Target: an RNA-binding protein from bacteria, possibly one domain of it.

Target sequence: MNECDMRVGSIVLSTQGRDKGNYFLVVAVEKGFVYLADGGMRKLSQPKKKNVRHVSDSGKVVDAIAVKLLAKQKVFDSEVKSALRQFQQESGE

Starting binder, a nanobody: EVQLVESGGGLVQPGGSLRLSCAASGVTGPILVAGWFRQAPGKGREFVATHITVGGNRRTNYADSVKGRFTISRDNAGNSVYLQMNSLRAEDTAVYYCLFIVGEGTLTSEAIAYWGQGTQVTVSS

Computed backbone of the complex, before any changes:
Amino acid sequence: MNECDMRVGSIVLSTQGRDKGNYFLVVAVEKGFVYLADGGMRKLSQPKKKNVRHVSDSGKVVDAIAVKLLAKQKVFDSEVKSALRQFQQESGE
Amino acid sequence: EVQLVESGGGLVQPGGSLRLSCAASGVTGPILVAGWFRQAPGKGREFVATHITVGGNRRTNYADSVKGRFTISRDNAGNSVYLQMNSLRAEDTAVYYCLFIVGEGTLTSEAIAYWGQGTQVTVSS
Repeated sequence: MNECDMRVGSIVLSTQGRDKGNYFLVVAVEKGFVYLADGGMRKLSQPKKKNVRHVSDSGKVVDAIAVKLLAKQKVFDSEVKSALRQFQQESGE
Repeated sequence: EVQLVESGGGLVQPGGSLRLSCAASGVTGPILVAGWFRQAPGKGREFVATHITVGGNRRTNYADSVKGRFTISRDNAGNSVYLQMNSLRAEDTAVYYCLFIVGEGTLTSEAIAYWGQGTQVTVSS
């Protein structure tokens, strides 16, 4: 395994802090940290910075959102919210 | 210097087909994403299709409006991307832009997006 890649567009589970147990979409990555949004309480305009050790990678990447984020194209909070909702339904609720 | 050269646009009748091509030169890192967006007059740039190669995995994604009609592909060297457009409709009329995202092995915030100049596709009787 070259790496267990949390990357832009990854869906992750928070494993620490007040948001433990919630799923987020990774909107940016830097060394040791990820920036998270859910399109609801944690909007794209104010992502939460978290240490990578405090999230667990779901293995799901939302490609369309990832590409838009990296290409600096508009992404709506509703898109993020819908992607997370769909993921949770597909994962057996 | 990275340059993207698009070709294959033009005027076509409804129901017709076009094949767009985009060739990249001057790229010095892995091309992680190759894709197409489009922009109709007075509208924002709209996602059309992507081909993603990250960690040896290849994935394609399409906008719902083009699924089943458009096919994205890349050549073996990965420096060219194509969009086969079948069953064209008037609402497909737009300038089509190719996109390459070049990274250093992963899709980090440091990956760089490059855009082509755009090629006009017009679907009209």

Every structure here is a computer model and every outcome a computed prediction; nothing has been measured at the bench. Residues are numbered sequentially along each chain as shown, not by an antibody scheme.

Trial 1 makes the edit R59L. In the starting design, the first incumbent, R59 sits in CDR2, the second of the nanobody's three binding loops. It forms a salt bridge with the target's D63 and lies against it, with the target's like-charged R7 close by. The edit ranks far worse, and the incumbent stays. The model finds no dependable placement for L59, so its contacts can't be read. A likely reason is charge: leucine has none to pair with D63.

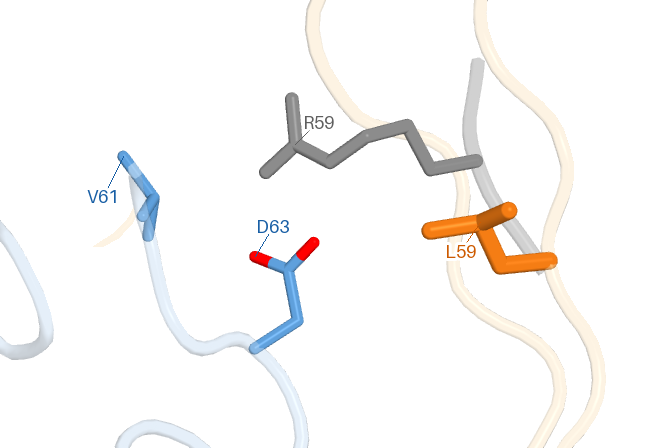
R59L beside target residues V61 and D63, with the old side chain in gray, the new one in orange and the target's residues in blue. In every panel, a dashed line is a polar contact in that particular model; the discussion ignores those that don't recur across predictions.

Trial 2 joins three edits, G29L/I52V/L107Y. G29, in CDR1, has no steady contact with the target. I52, in CDR2, rests against D63 and V67. L107, in CDR3, lies on L70 and pairs backbone to backbone with V8. Together the edits rank better, and G29L/I52V/L107Y becomes the incumbent. L29 still finds no steady contact, and V52 keeps D63 but loses V67. Y107 keeps the V8 pairing, spreads over V61, D63, A66 and L70, and hydrogen-bonds to D63. Position 107 is thus the only one of the three to gain contacts, which makes it a plausible source of the predicted gain, though the trial doesn't isolate it.

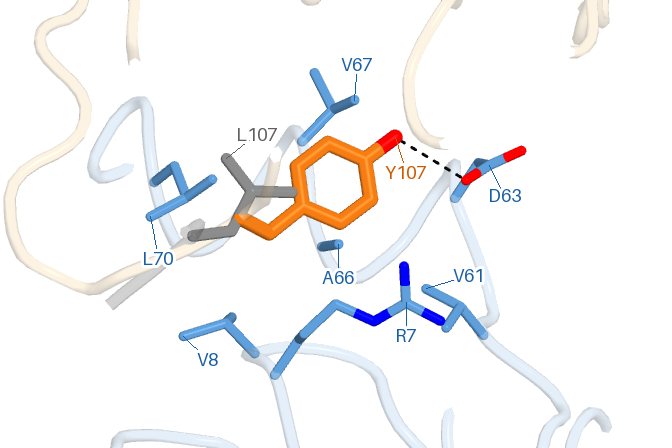
L107Y among target residues R7, V8, V61, D63, A66, V67 and L70.

Trial 3 is Y107W, replacing the tyrosine just described, with its hydrogen bond to D63 and its broad contact with V61, D63, A66 and L70. Predicted affinity is essentially unchanged, so the incumbent stays. W107 keeps the backbone pairing with V8 and lies against R7, A66, V67 and L70, but the hydrogen bond to D63 is gone, and the binder's A113 loses its contact with A71. Perhaps the large aromatic surface of tryptophan makes up for the lost polar contact.

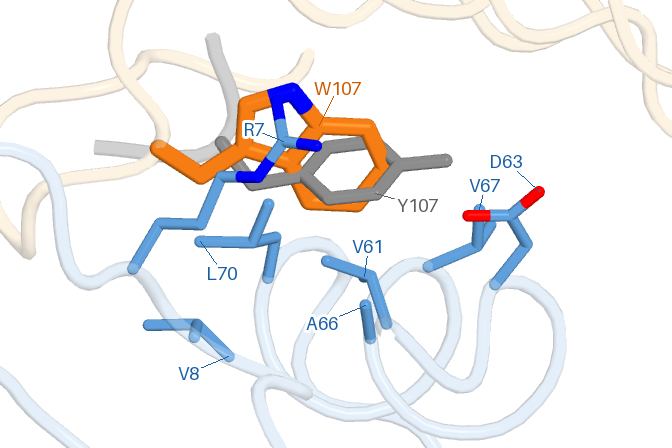
Y107W among target residues R7, V8, V61, D63, A66, V67 and L70.

Trial 4 is T106Y, one position earlier in CDR3. T106 rests against the target's R7. The edit scores above the incumbent and is carried forward. Y106 also rests against R7, the same partner as before, so the contacts by themselves don't explain the predicted gain.

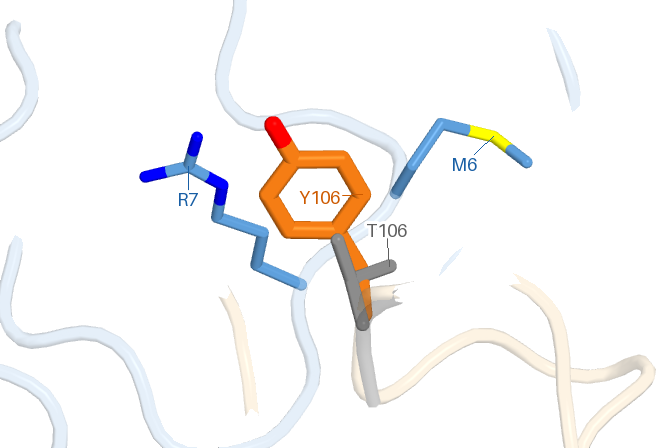
T106Y beside target residues M6 and R7.

Trial 5 combines V52Y/Y107I/A111Y. V52 touches D63; Y107 pairs with V8, hydrogen-bonds to D63 and covers V8, V61, A66 and L70; A111, also in CDR3, sits on L70. The set is predicted to impair binding severely, and the incumbent stands. The whole pose shifts. Y52 still meets D63 and Y111 still meets L70, but I107 now lies against E30 and has lost its former partners. T108 picks up V8 and V29, while I101 loses V67. Isoleucine can't replace tyrosine's hydrogen bond to D63, which may contribute, but three edits moved together and the blame can't be divided.

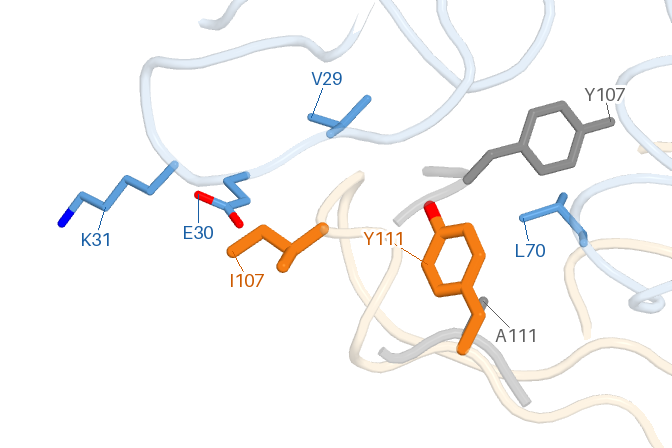
Y107I and A111Y near target residues V29, E30, K31 and L70, with the old binder laid onto the new pose.

Trial 6 is V52K, a single edit in CDR2 at the residue that rests against D63. It ranks far worse, so V52 stays. K52 does form a salt bridge with D63, but R59 loses its own. V33 also comes away from V67 and A111 from L70, while Y107 gains contact with R7. The likely reading is that the new positive charge competes with R59 for the same acidic partner, so one salt bridge is swapped for another and nearby nonpolar contacts are lost.

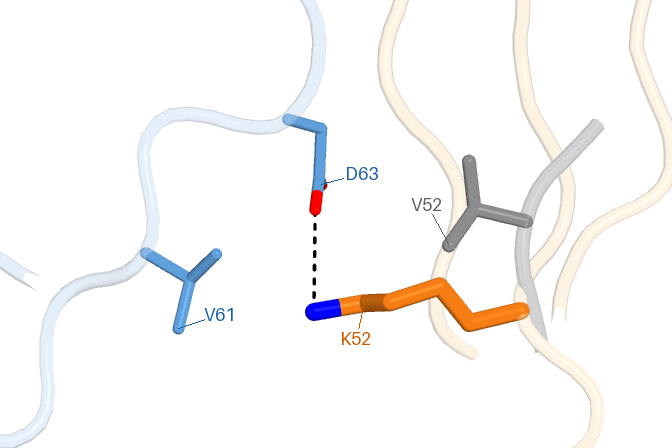
V52K beside target residues V61 and D63.

Trial 7 combines R59Y/L99M/Y107F. R59 holds its salt bridge with D63, L99 in CDR3 lies on A71, and Y107 has the contacts given in trial 5. The predicted loss is large, and the incumbent is kept. None of the three new side chains gets a dependable placement. Two of the edits remove groups that engage D63: the charge of R59 and the hydroxyl of Y107. That is a reasonable suspicion, but the trial can't separate them from each other or from L99M.

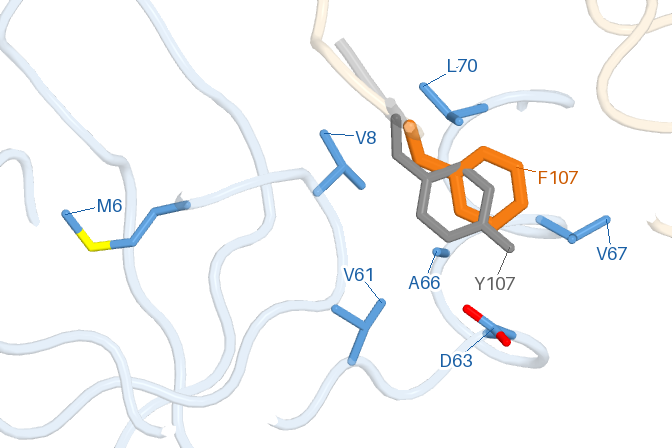
Y107F among target residues M6, V8, V61, D63, A66, V67 and L70.

Trial 8 combines L99V/I101D/Y107M, all in CDR3. L99 touches A71, I101 rests against V67 and L70, and Y107 is as before. Predicted affinity decreases greatly, and the incumbent stays. Again the model settles on no reliable position for the new side chains. An aspartate facing the nonpolar V67 and L70 looks like a poor match in polarity, but it is only one suspect of three.

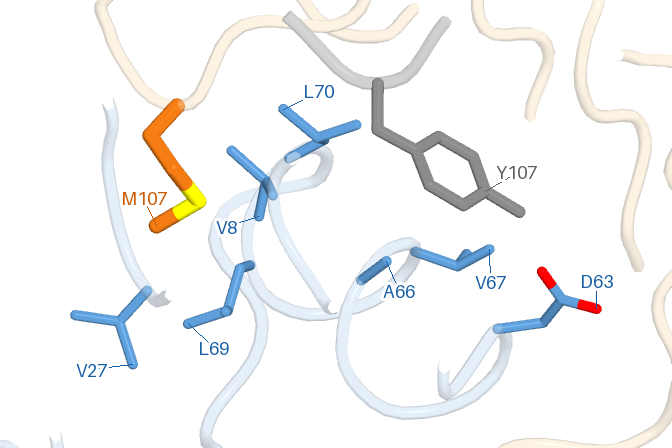
Y107M near target residues V8, V27, D63, A66, V67, L69 and L70, with the variant laid onto the earlier design's pose.

Trial 9 combines V52I/N57S/R58S, all in CDR2. V52 touches D63; neither N57 nor R58 has a steady contact with the target. The set scores level with the incumbent, which is retained. I52 still lies against D63, and S57 and S58 remain without steady contacts. Isoleucine and valine are similar nonpolar side chains, which fits the flat result, although small opposing effects could be hidden in the sum.

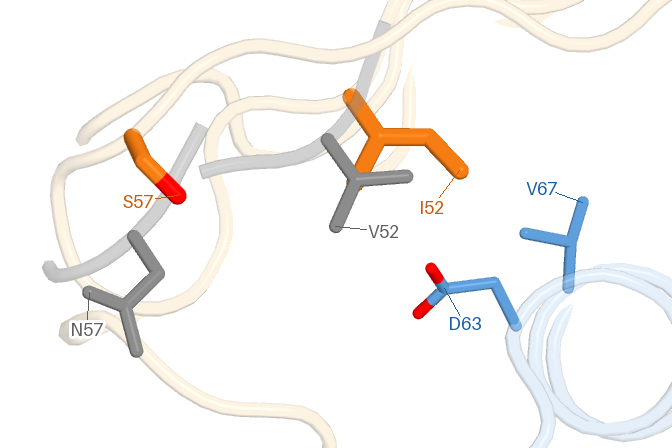
V52I and N57S near target residues D63 and V67.

Trial 10 is R59K, which keeps the positive charge at the position that pairs with D63. It ranks worse, and R59 stays. K59 still forms the salt bridge and also rests against D63, so the contacts don't explain the predicted loss. Evidently a positive charge here isn't enough to match arginine in the model.

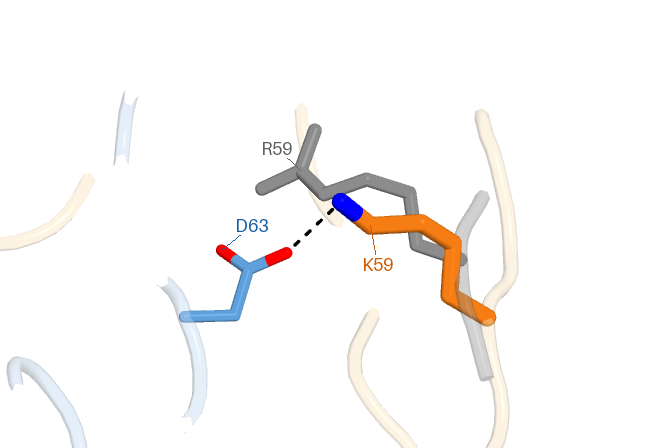
R59K beside target residue D63.

Trial 11 combines Y106Q/T108F/A113L in CDR3. Y106 rests against R7, T108 only grazes L70, and A113 sits on A71. The set is predicted to impair binding by a wide margin, so the incumbent remains. No trustworthy pose emerges for any of the three. Two of the edits, T108F and A113L, add considerable bulk, which may crowd the loop, but the trial can't say which edit does the harm.

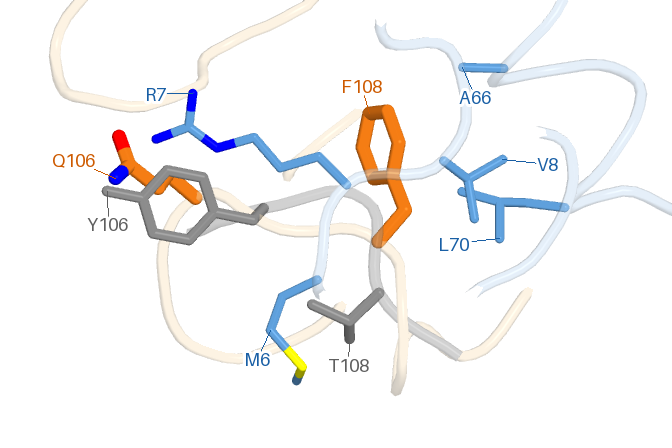
Y106Q and T108F near target residues M6, R7, V8, A66 and L70, with the variant laid onto the earlier design's pose.

Trial 12 is G55R, in CDR2, where G55 has no steady contact with the target. The prediction barely moves, and the incumbent stays. R55 comes close to the target's R7, which carries the same charge. Repulsion would be expected to cost something, but any such cost is too small to show, or is offset elsewhere.

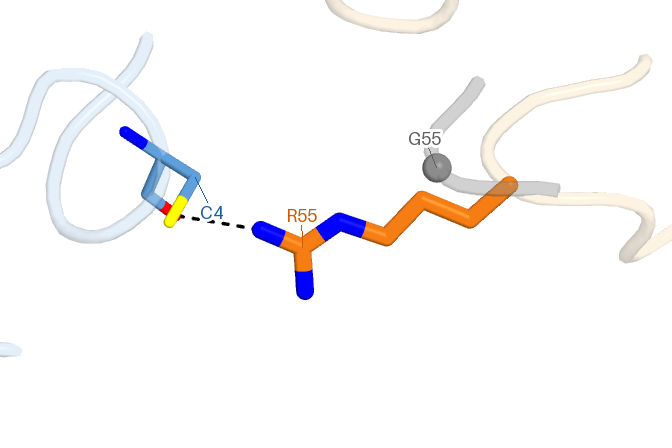
G55R beside target residue C4.

Trial 13 is R59Y on its own, again at the residue that makes the salt bridge with D63. Predicted affinity decreases, and the incumbent holds. Y59 hydrogen-bonds to D63 and lies against it, so the partner is kept but the charge pairing is lost. That loss is a likely part of the cost, though R59K shows that charge isn't the whole story. This edit also belonged to trial 7, where the predicted drop was larger, so its companions there probably added to the damage.

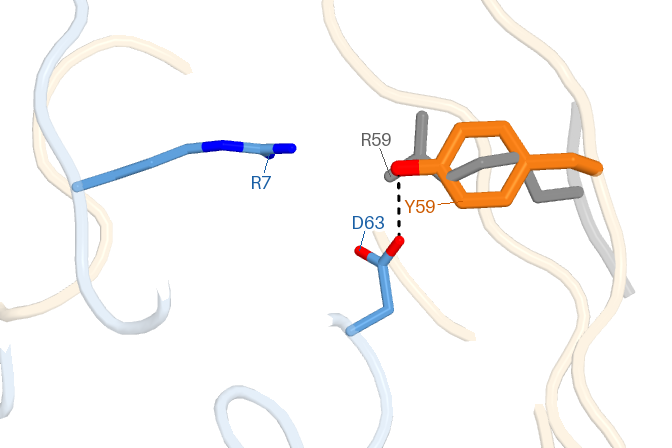
R59Y beside target residues R7 and D63.

Trial 14 combines V33L/I101K/Y107W. V33, in CDR1, rests against V67; I101 covers V67 and L70; Y107 has its usual contacts with V8, D63 and their neighbors. The set ranks far worse, leaving the incumbent in place. No placement can be relied on for the new residues. Y107W alone was neutral on an earlier incumbent, so suspicion falls more on the other two, particularly a charged lysine facing nonpolar V67 and L70. Neither is tested alone here.

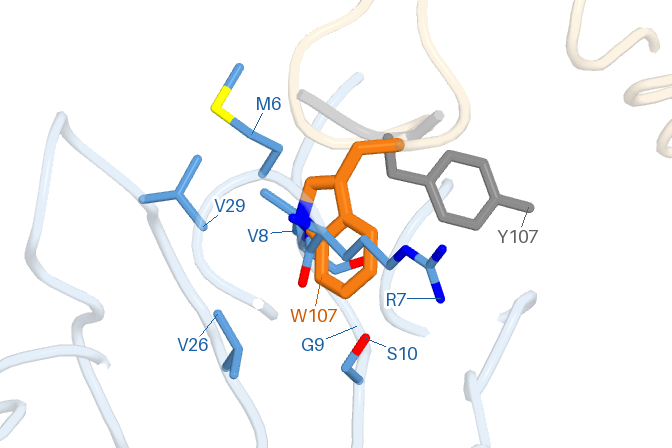
Y107W near target residues M6, R7, V8, G9, S10, V26 and V29, with the variant laid onto the earlier design's pose.

Trial 15 is Y106G, at the CDR3 position where tyrosine rests against R7. It ranks better and becomes the incumbent. G106 has no side chain and only brushes R7, so the prediction improves while the contact shrinks. The contacts don't explain this. Nor does size alone, since the larger tyrosine had itself outranked threonine.

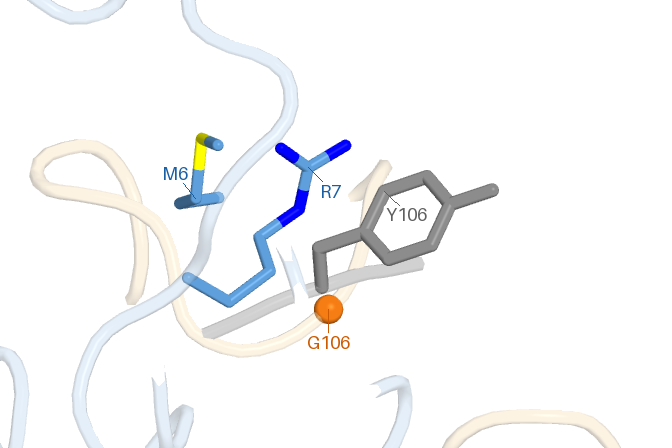
Y106G beside target residues M6 and R7.

Trial 16 is I101V, a slightly shorter nonpolar side chain at the CDR3 residue that rests against V67 and L70. It scores below the incumbent, so I101 stays. V101 loses V67 and only just reaches L70. The likely reason is size: valine is one carbon smaller and seems to fill the space less well.

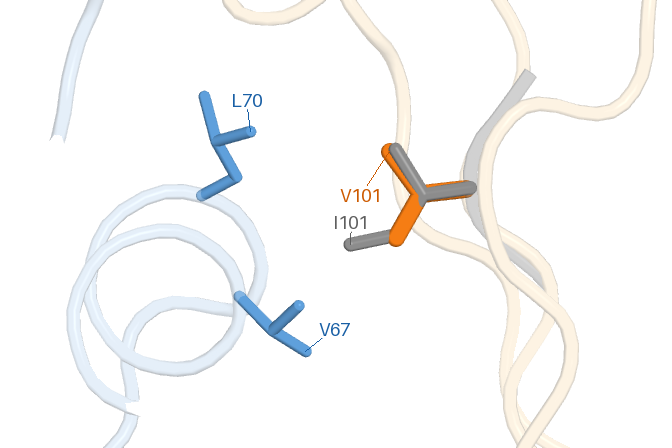
I101V beside target residues V67 and L70.

Trial 17 combines R59S/E110I/A113N. R59 holds the salt bridge with D63, E110 in CDR3 has no steady contact, and A113 sits on A71. The predicted loss is large, and the incumbent stands. The model gives no confident position for the new side chains. Serine can't supply the charge that pairs with D63, which probably contributes, but the shares of E110I and A113N remain unknown.

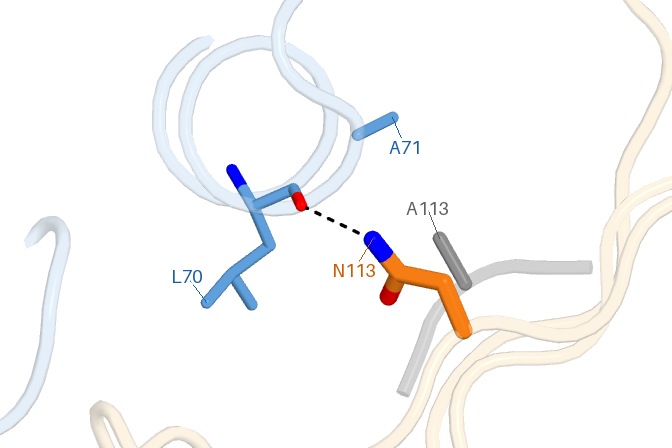
A113N beside target residues L70 and A71.

The overall best is therefore the design from trial 15, which differs from the start by G29L/I52V/T106G/L107Y and is predicted to rank far above it.

Final design: EVQLVESGGGLVQPGGSLRLSCAASGVTLPILVAGWFRQAPGKGREFVATHVTVGGNRRTNYADSVKGRFTISRDNAGNSVYLQMNSLRAEDTAVYYCLFIVGEGGYTSEAIAYWGQGTQVTVSS

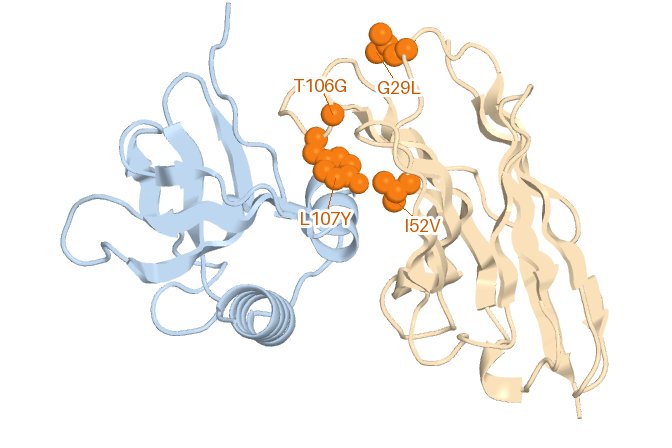
The whole final complex, with the target in pale blue, the binder in pale orange and the side chains that differ from the start as orange spheres.

The predictions favor a binder that pairs one well-placed positive charge with a largely nonpolar surface. The charge belongs at 59, opposite the target's D63, and it should be arginine: leucine, lysine and tyrosine each rank worse there alone, even though lysine keeps the salt bridge. A second positive charge at 52 is to be avoided, since V52K appears to draw D63 away from R59. Valine suits that position, and isoleucine seems equally acceptable, though it was tried only alongside other edits.

Along the target's helix, V67, L70 and A71 call for nonpolar side chains. Isoleucine at 101 is favored over valine, and charged residues there appear only in sets that fare badly. V33, L99, A111 and A113 also line this surface; replacements for them were tried only in company, so keeping them is the cautious choice, not a proven need.

At 107 a large aromatic looks best. Tyrosine reaches both D63 and the nonpolar patch, and tryptophan does about as well alone; isoleucine, phenylalanine and methionine appear only in losing combinations, so their own effects are unsettled. At 106 glycine is favored over tyrosine, and tyrosine over threonine, for reasons the contacts don't reveal. More contact with R7 is thus no reliable guide to a better prediction. Position 55, away from the main contacts, tolerates even arginine, but gains nothing from it.